# Mutating a nanobody against a glyoxalase superfamily protein

The target is a glyoxalase/bleomycin resistance protein/dioxygenase superfamily protein.

Target sequence: MTIRRVVPDIRCDDLDGSRRFYGLLGFVEVMNLGWVTTLASPSNPTAQLTLMGEDATAAVHPDMSIEVDDVDAVYATVVAAGAEIVHPLQDEEWGVRRFFVRDPNGQVVNVVGHL

Starting nanobody, numbered sequentially along the chain: QVQLQESGGGLVQAGGSLRLSCAASERISSLYSVGWFRQGPGKEREFAAAILIRVGFTYYADSVKGRFTISRDNDKNTVYLQMNSLKPDDTAVYYCAAQKKIRPWVGFEEYDFDYWGQGTQVTVSS

Predicted complex (target, then binder):
């Protein structure tokens, strides 16, 4: 099992205002899928975050996304450990397989792989 | 299916320059990113440079930063790798790679790229 990347997910009621704020820090929009917008550093584009609005497919908002090479293996491990699953392991229409799990501090982690 | 064709490889003396070209079978504006990887004799293939096509942002491996420049020309449907101050350690087969699937996150590992060219040899003599 390999972690490919970790990306902060920022819940936004005001996407334009949030984009402007992170622009002050040097971030620039590189992808906009409507309810999710990716901002990245122009000088180091792997330094990135997402701005997230309403996700119609999930009841809770994640605080971060962790992309892994084997999402099913991670799911089995966290379930065996008794972790709280807050979004079921499933394929999503936009081409990922993911689940959400709550950490011991109440943070919601989106564990995700690309299909 | 995206097909990629590299050109511009060859033999060059240390300190010299080469420009590699990567021509795509479809418009590069439809691609998320294009990158260059290289594989030296007896080594694993490694990342060299990439460009996010829409925004023009570039990313380089430390070993080539400051010497290599990646660029795109949408009108010619081509991505370039300008290689300056070449060293014998730059000797490798250089592969063009492209990512077409739209993904929310930026990444430049081999597993992020969907399509690969056949490679072009660059040999840098001392």
């Amino acid at each position: 099992m390999t972690i490919r990347r970790v990306v902060p997910d920022i819940r936004c009621d005001d996407l334009d205002g949030s984009r402007r704020f992170y622009g002050l820090l040097g971030f620039v929009e590189v992808m906009n899928l409507g309810w999710v917008t990716t901002l990245a550093s122009p000088s180091n584009p792997t330094a990135q975050l997402t701005l997230m609005g309403e996700d119609a497919t999930a009841a809770v908002h994640p605080d971060m996304s962790i992309e892994v090479d084997d999402v099913d293996a991670v799911y089995a491990t966290v379930v065996a450990a008794g972790a709280e699953i807050v979004h079921p392991l499933q394929d999503e229409e936009w081409g990922v397989r993911r689940f959400f799990v709550r950490d011991p501090n109440g943070q919601v982690v989106n564990v995700v792989g690309h299909l | 299916q995206v097909q990629l064709q590299e050109s511009g490889g060859g033999l060059v003396q240390a300190g010299g320059s080469l420009r590699l070209s990567c021509a795509a079978s479809e418009r590069i504006s439809s691609l998320y990113s294009v990158g260059w990887f290289r594989q030296g004799p007896g080594k694993e293939r490694e990342f060299a440079a990439a460009i996010l096509i829409r925004v023009g942002f570039t990313y380089y491996a430390d070993s080539v930063k400051g010497r290599f420049t990646i660029s795109r020309d949408n009108d010619k449907n081509t991505v370039y790798l300008q290689m300056n101050s070449l060293k014998p350690d730059d000797t490798a087969v250089y592969y063009c790679a492209a990512q077409k699937k739209i993904r929310p996150w930026v990444g430049f590992e081999e597993y992020d790229f969907d399509y690969w060219g056949q490679g072009t040899q660059v040999t840098v003599s001392s």

Every structure and binding outcome here is predicted by computation, and none is measured.

## CDR2 and CDR3 near target Arg4 and Pro45

Trial 1 puts alanine in place of Thr58 and arginine in place of Tyr111. The predicted effect on binding, relative to the starting baseline, is negative. Position 58, in CDR2, only grazes the target with either residue. In CDR3, Tyr111 rests against target Arg4, and the arginine keeps that contact but brings two positive charges together. Repulsion and the missing ring may both cost something, though the paired mutations cannot be separated.

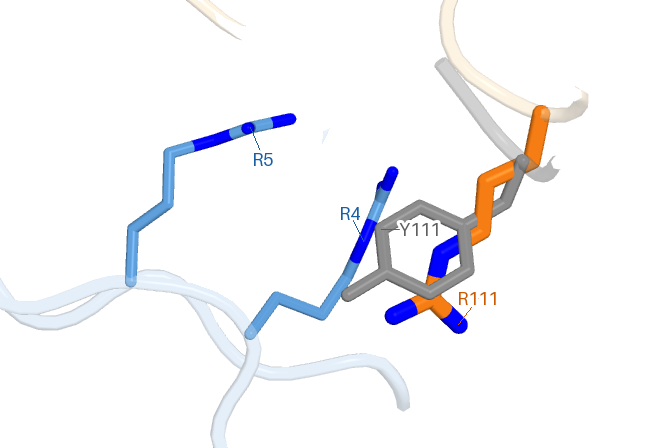
Arginine in place of Tyr111 beside target Arg4 and Arg5, with the old side chain gray, the new one orange and target residues blue. Here and below, any dashes link polar atoms that lie close in one sampled model; a bond that most other predictions lack is treated as absent in the text.

In trial 2, the binder bearing asparagine in place of Tyr59 and glutamate in place of Gly107 is predicted to engage the target far less tightly than the baseline. Tyr59 lies against target Asn44 and Pro45, while Gly107 skims target Arg5. The variant cannot be placed reliably on the target, so its contacts are unknown. Asparagine may offer the proline too little nonpolar surface, or CDR3 may need glycine's flexibility.

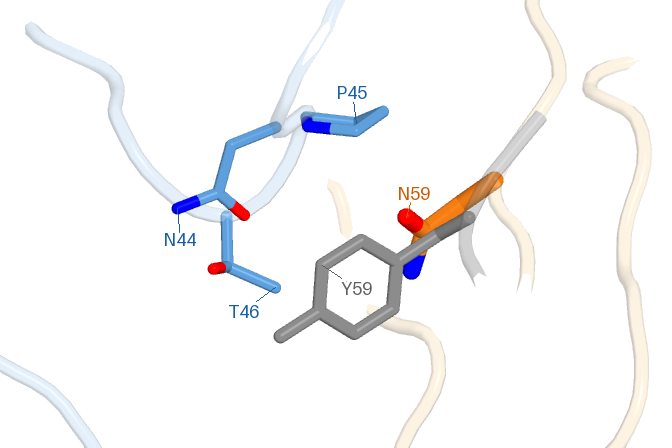
Asparagine in place of Tyr59, with target Asn44, Pro45 and Thr46.

## CDR3 against the target's strands

Trial 3 introduces asparagine in place of Trp105 and serine in place of Val106, and the target is engaged far worse in the prediction. Trp105 spans target Arg5, Val7, Ser65, Glu67, Val112 and His114. Val106 touches target Pro45, Thr46 and Gln48, with a backbone hydrogen bond to the last. No dependable binding geometry emerges, plausibly because small polar side chains cannot replace this hydrophobic surface.

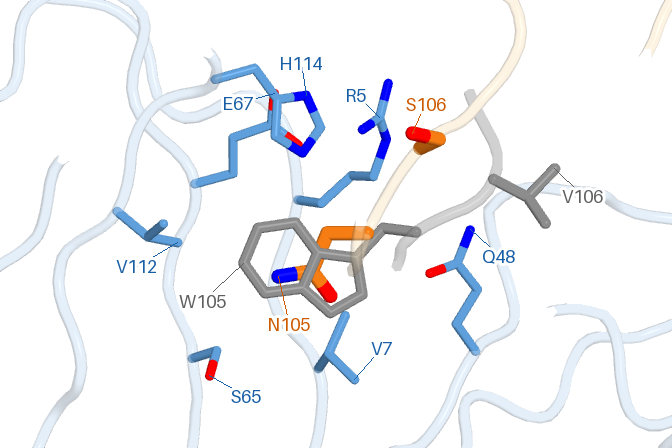
Asparagine in place of Trp105 and serine in place of Val106, with target Arg5, Val7, Gln48, Ser65, Glu67, Val112 and His114.

The trial 4 variant, with serine in place of Phe57 and lysine in place of Trp105, is expected to bind far less tightly than the baseline. Phe57 covers target Val28, Val30, Ser41, Pro42 and Pro45, so both CDR2 and CDR3 give up a broadly contacting ring. The complex is again too uncertain to read. Serine covers little surface and lysine may bring a charge close to target Val7 and Arg5, so either could be responsible.

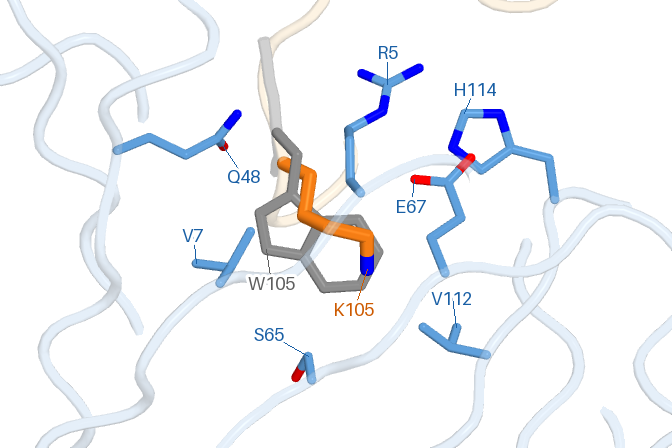
Lysine in place of Trp105, with target Arg5, Val7, Glu67, Val112 and His114.

## The Pro45 loop and the surface around target Val30

Trial 5 puts aspartate in place of Thr58 and leucine in place of Phe108, and predicted affinity is about maintained. Position 58 stays peripheral. Leu108 keeps phenylalanine's contact with target Pro45 but loses Thr46, suggesting that another hydrophobic side chain can serve here. Binder Tyr59 gains a hydrogen bond to the backbone of target Ser41, while Phe57 and Val106 shed some contacts. The baseline is unchanged.

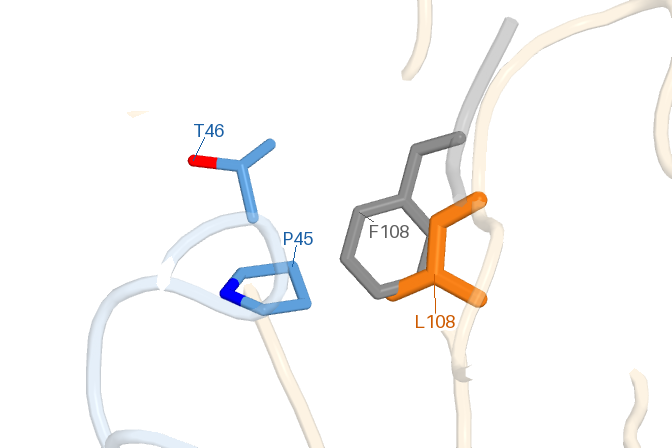
Leucine in place of Phe108, with target Pro45 and Thr46.

For trial 6, with leucine in place of both Val55 and Trp105, the model indicates improved binding. Leu55, in CDR2, sits against target Val30 as valine does. Leu105 retains target Arg5, Val7, Ser65 and Glu67 but gives up Val112 and His114. Meanwhile, binder Pro104 reaches target Leu33 and Trp94, and binder Tyr32 hydrogen-bonds to the backbone of target Val30. A smaller side chain that is still hydrophobic may let CDR3 settle better, although Leu55 could also contribute. Both mutations enter the baseline.

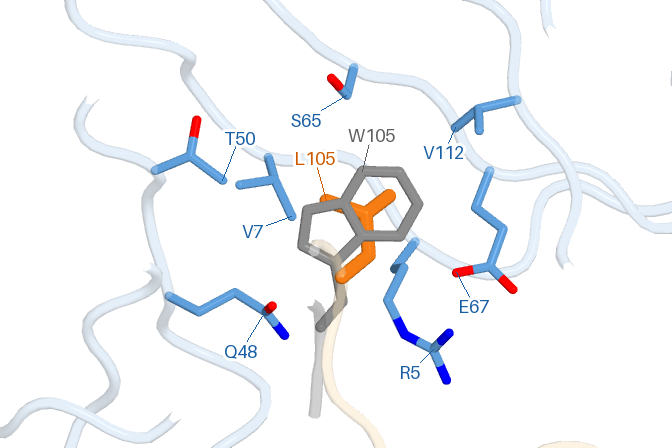
Leucine in place of Trp105, with target Arg5, Val7, Ser65, Glu67 and Val112.

Trial 7 brings threonine in place of Ile102 and alanine in place of Phe108, with a strongly negative predicted effect on binding. In the baseline, these CDR3 residues meet target Met31 and Leu33, and target Pro45, respectively. The variant has no trustworthy placement. Both mutations remove nonpolar surface, which probably matters against such hydrophobic partners.

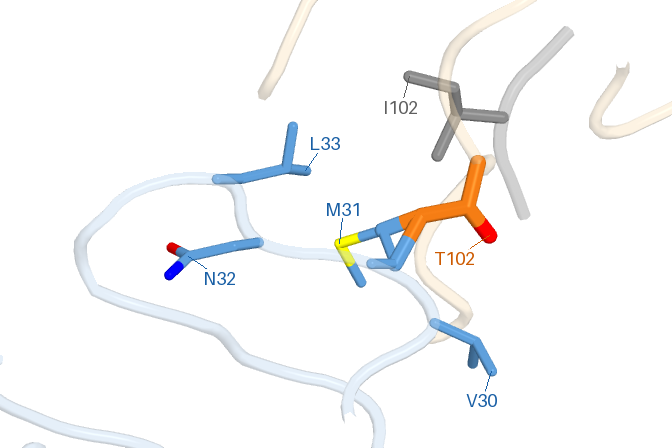
Threonine in place of Ile102, with target Val30, Met31, Asn32 and Leu33.

In trial 8, the binder bearing asparagine in place of Tyr32 and valine in place of Tyr59 is predicted to engage the target about as tightly as the baseline. In CDR1, Asn32 loses the hydrogen bond to target Val30 and finds no lasting partner. Val59 still touches target Pro45, and binder Leu55 and Phe57 pick up target Glu29 and Val30, respectively. Neither ring seems essential here, but the baseline keeps both.

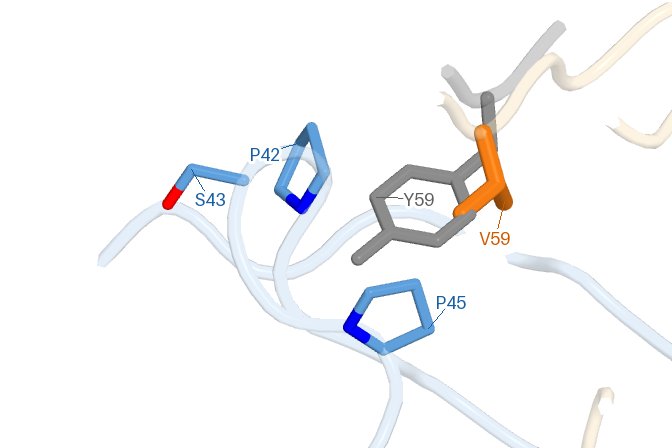
Valine in place of Tyr59, with target Pro42, Ser43 and Pro45.

## CDR3 between target Met31 and Leu115

With proline in place of Ile102 and leucine in place of Pro104, trial 9 is modelled to engage the target better than the baseline. Pro102 keeps target Met31 but loses Leu33. Leu104 trades target Met31 and Leu33 for Val36, Thr50 and Met52, while retaining Trp94 and the backbone hydrogen bond to Thr38. Both Leu104 and Leu105 also gain backbone hydrogen bonds to target His114.

Leucine appears to fill a largely hydrophobic patch beyond proline's reach, and the new proline may stiffen the loop. Their separate contributions are unknown, and both are carried forward.

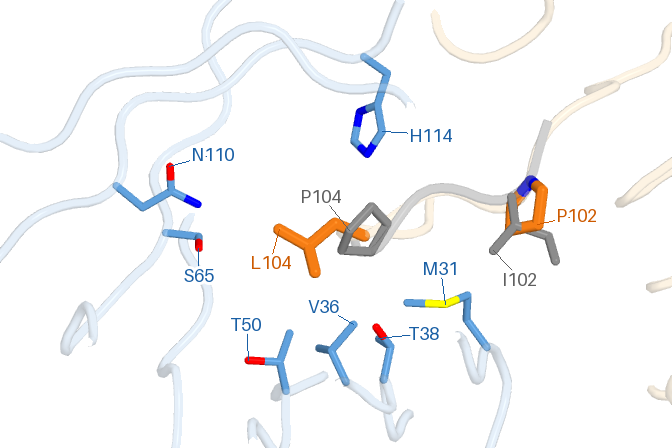
Leucine in place of Pro104 and proline in place of Ile102, with target Met31, Val36, Thr38, Thr50 and His114.

The trial 10 variant, with serine in place of Arg103 and tyrosine in place of Phe113, is expected to bind less tightly than the baseline. Arg103, although close to the like charge of target Arg5, forms a salt bridge with target Glu67 and a hydrogen bond with His114. Serine still touches His114 but makes neither bond. Position 113 stays clear of the target with either ring, so the lost arginine is the likelier cause.

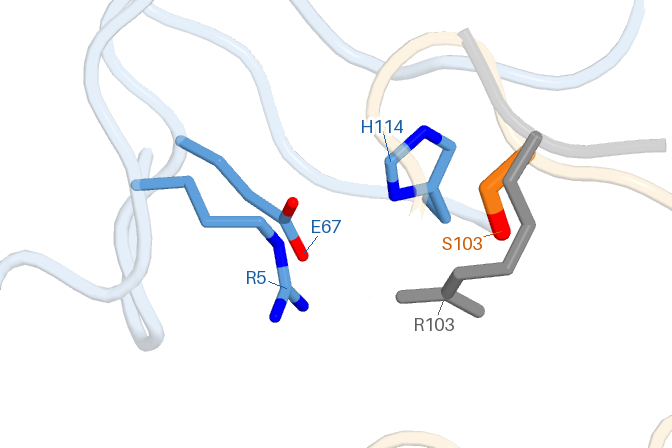
Serine in place of Arg103, with target Arg5, Glu67 and His114.

Trial 11 puts arginine in place of Gln99 and tyrosine in place of Phe113, and predicted affinity increases. Gln99 has no stable partner on the target, whereas the longer arginine hydrogen-bonds to the backbone of Leu115, the target's last residue. Tyr113 again makes no lasting contact, and CDR2 both gains and loses contacts. The new bond is a plausible explanation, but an indirect effect of the tyrosine remains possible. The baseline takes both mutations.

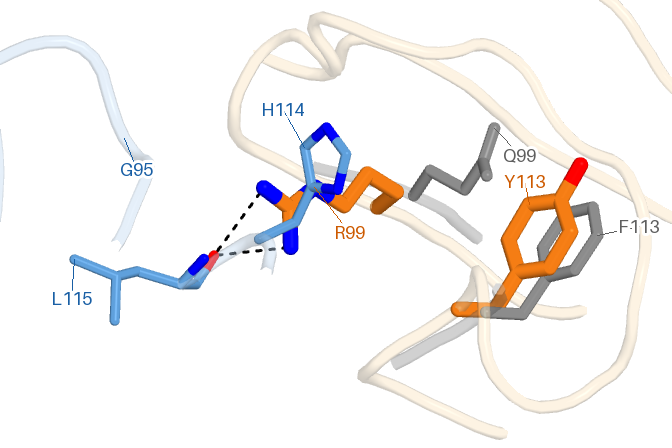
Arginine in place of Gln99 and tyrosine in place of Phe113, with target Gly95, His114 and Leu115.

## CDR3 beside target Arg4, Arg5 and Glu67

For trial 12, with leucine in place of Phe108 and glutamine in place of Tyr111, the model indicates severely impaired binding. The new residues still touch target Pro45 and Arg4, respectively, and the modest shifts elsewhere do not explain so large a drop. Leu108 appears tolerated in trial 5, which casts suspicion on the loss of Tyr111, though the background differs.

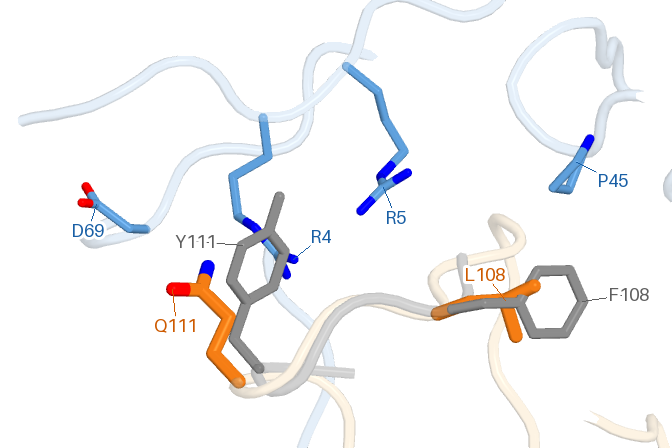
Glutamine in place of Tyr111 and leucine in place of Phe108, with target Arg4, Arg5 and Pro45.

Trial 13 introduces arginine in place of Lys101 and aspartate in place of Leu105. The predicted effect on binding is strongly negative. Arg101 firms up a marginal contact with target Gly95. Asp105 gains a salt bridge with target Arg5, but lies near the like charge of Glu67 and loses Val7, Ser65 and the backbone bond to His114. Binder Leu104 also leaves target Thr50 and Met52, and Arg99 loses its hydrogen bond. The salt bridge probably cannot repay the lost hydrophobic fit.

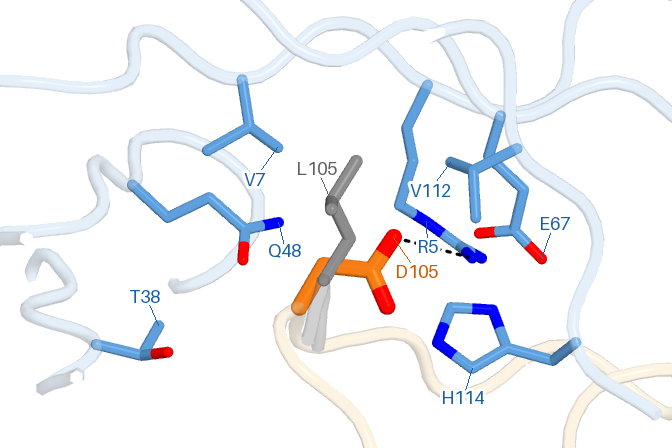
Aspartate in place of Leu105, with target Arg5, Val7, Glu67 and His114.

In trial 14, the binder bearing tyrosine in place of Arg99 and aspartate in place of Tyr111 is predicted to engage the target less tightly than the baseline. Tyr99 loses the bond to target Leu115, and Asp111 only brushes target Arg4 despite their opposite charges. Binder Glu109 and Asp112 gain salt bridges with target Arg5 and Arg4, respectively, while binder Arg103 comes near the like charge of Arg4. The new bridges apparently fail to offset the losses.

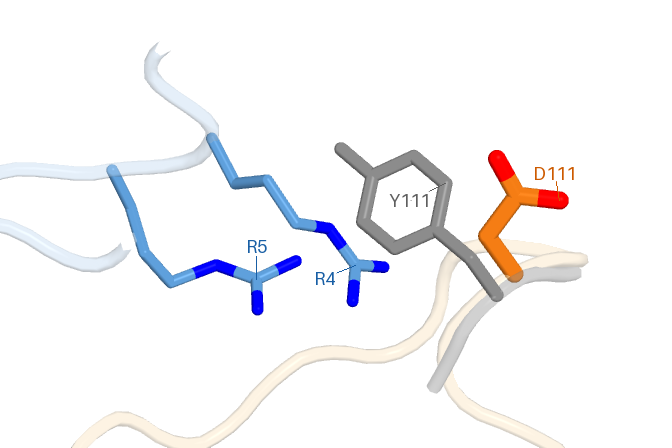
Aspartate in place of Tyr111, with target Arg4 and Arg5.

With glutamate in place of Arg99 and serine in place of Arg103, trial 15 is modelled to engage the target far worse than the baseline. Glu99 loses the bond to target Leu115 and only skims His114. Ser103 again lacks the bonds to target Glu67 and His114. Binder Leu104 also loses target Trp94, and Leu105 its backbone bond to His114, suggesting that the arginines help seat the loop.

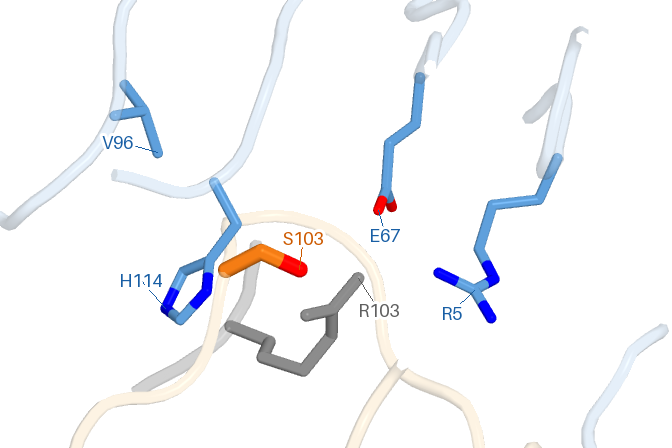
Serine in place of Arg103, with target Arg5, Glu67 and His114.

## What this target wants

The best design overall comes from trial 11 and is predicted to bind far better than the start, with a confidently modelled interface. It carries Leu55, Arg99, Pro102, Leu104, Leu105 and Tyr113.

Final sequence: QVQLQESGGGLVQAGGSLRLSCAASERISSLYSVGWFRQGPGKEREFAAAILIRLGFTYYADSVKGRFTISRDNDKNTVYLQMNSLKPDDTAVYYCAARKKPRLLVGFEEYDYDYWGQGTQVTVSS

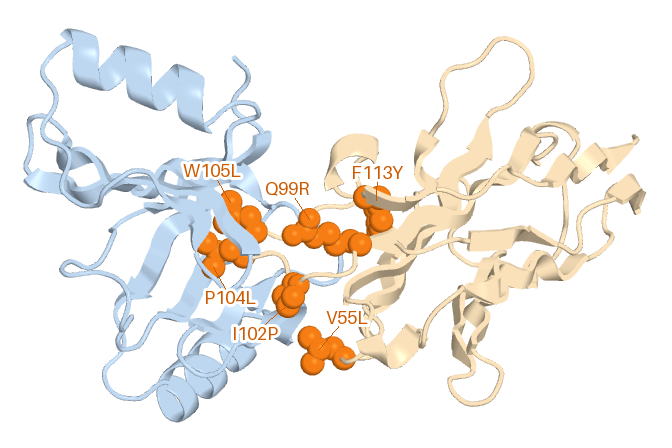
The final complex, with the target pale blue, the binder pale orange and the side chains that differ from the start as orange spheres.

The predictions favor a hydrophobic center in CDR3: Pro102 against target Met31 and Leu33, Leu104 against Val36, Thr50, Met52 and Trp94, and Leu105 against Arg5, Val7 and Ser65. Backbone hydrogen bonds tie this loop to target Thr38, Gln48 and His114. Around it, they favor long, positive hydrogen-bond donors, with binder Arg103 reaching target Glu67 and His114, and Arg99 reaching the backbone of Leu115.

They also favor nonpolar cover from binder Leu55 and Phe57 near target Val30, hydrophobic side chains at binder positions 59 and 108 against target Pro45, and tyrosine at 111 beside target Arg4. Binder positions 32 and 58 look more permissive.

Since every mutation is tested in a pair, the cautions are inferences. The predictions argue against polar or charged residues at binder position 105, small polar ones at 57, 102 and 106, replacing Arg99, Arg103 or Tyr111, and trading hydrophobic fit for a salt bridge.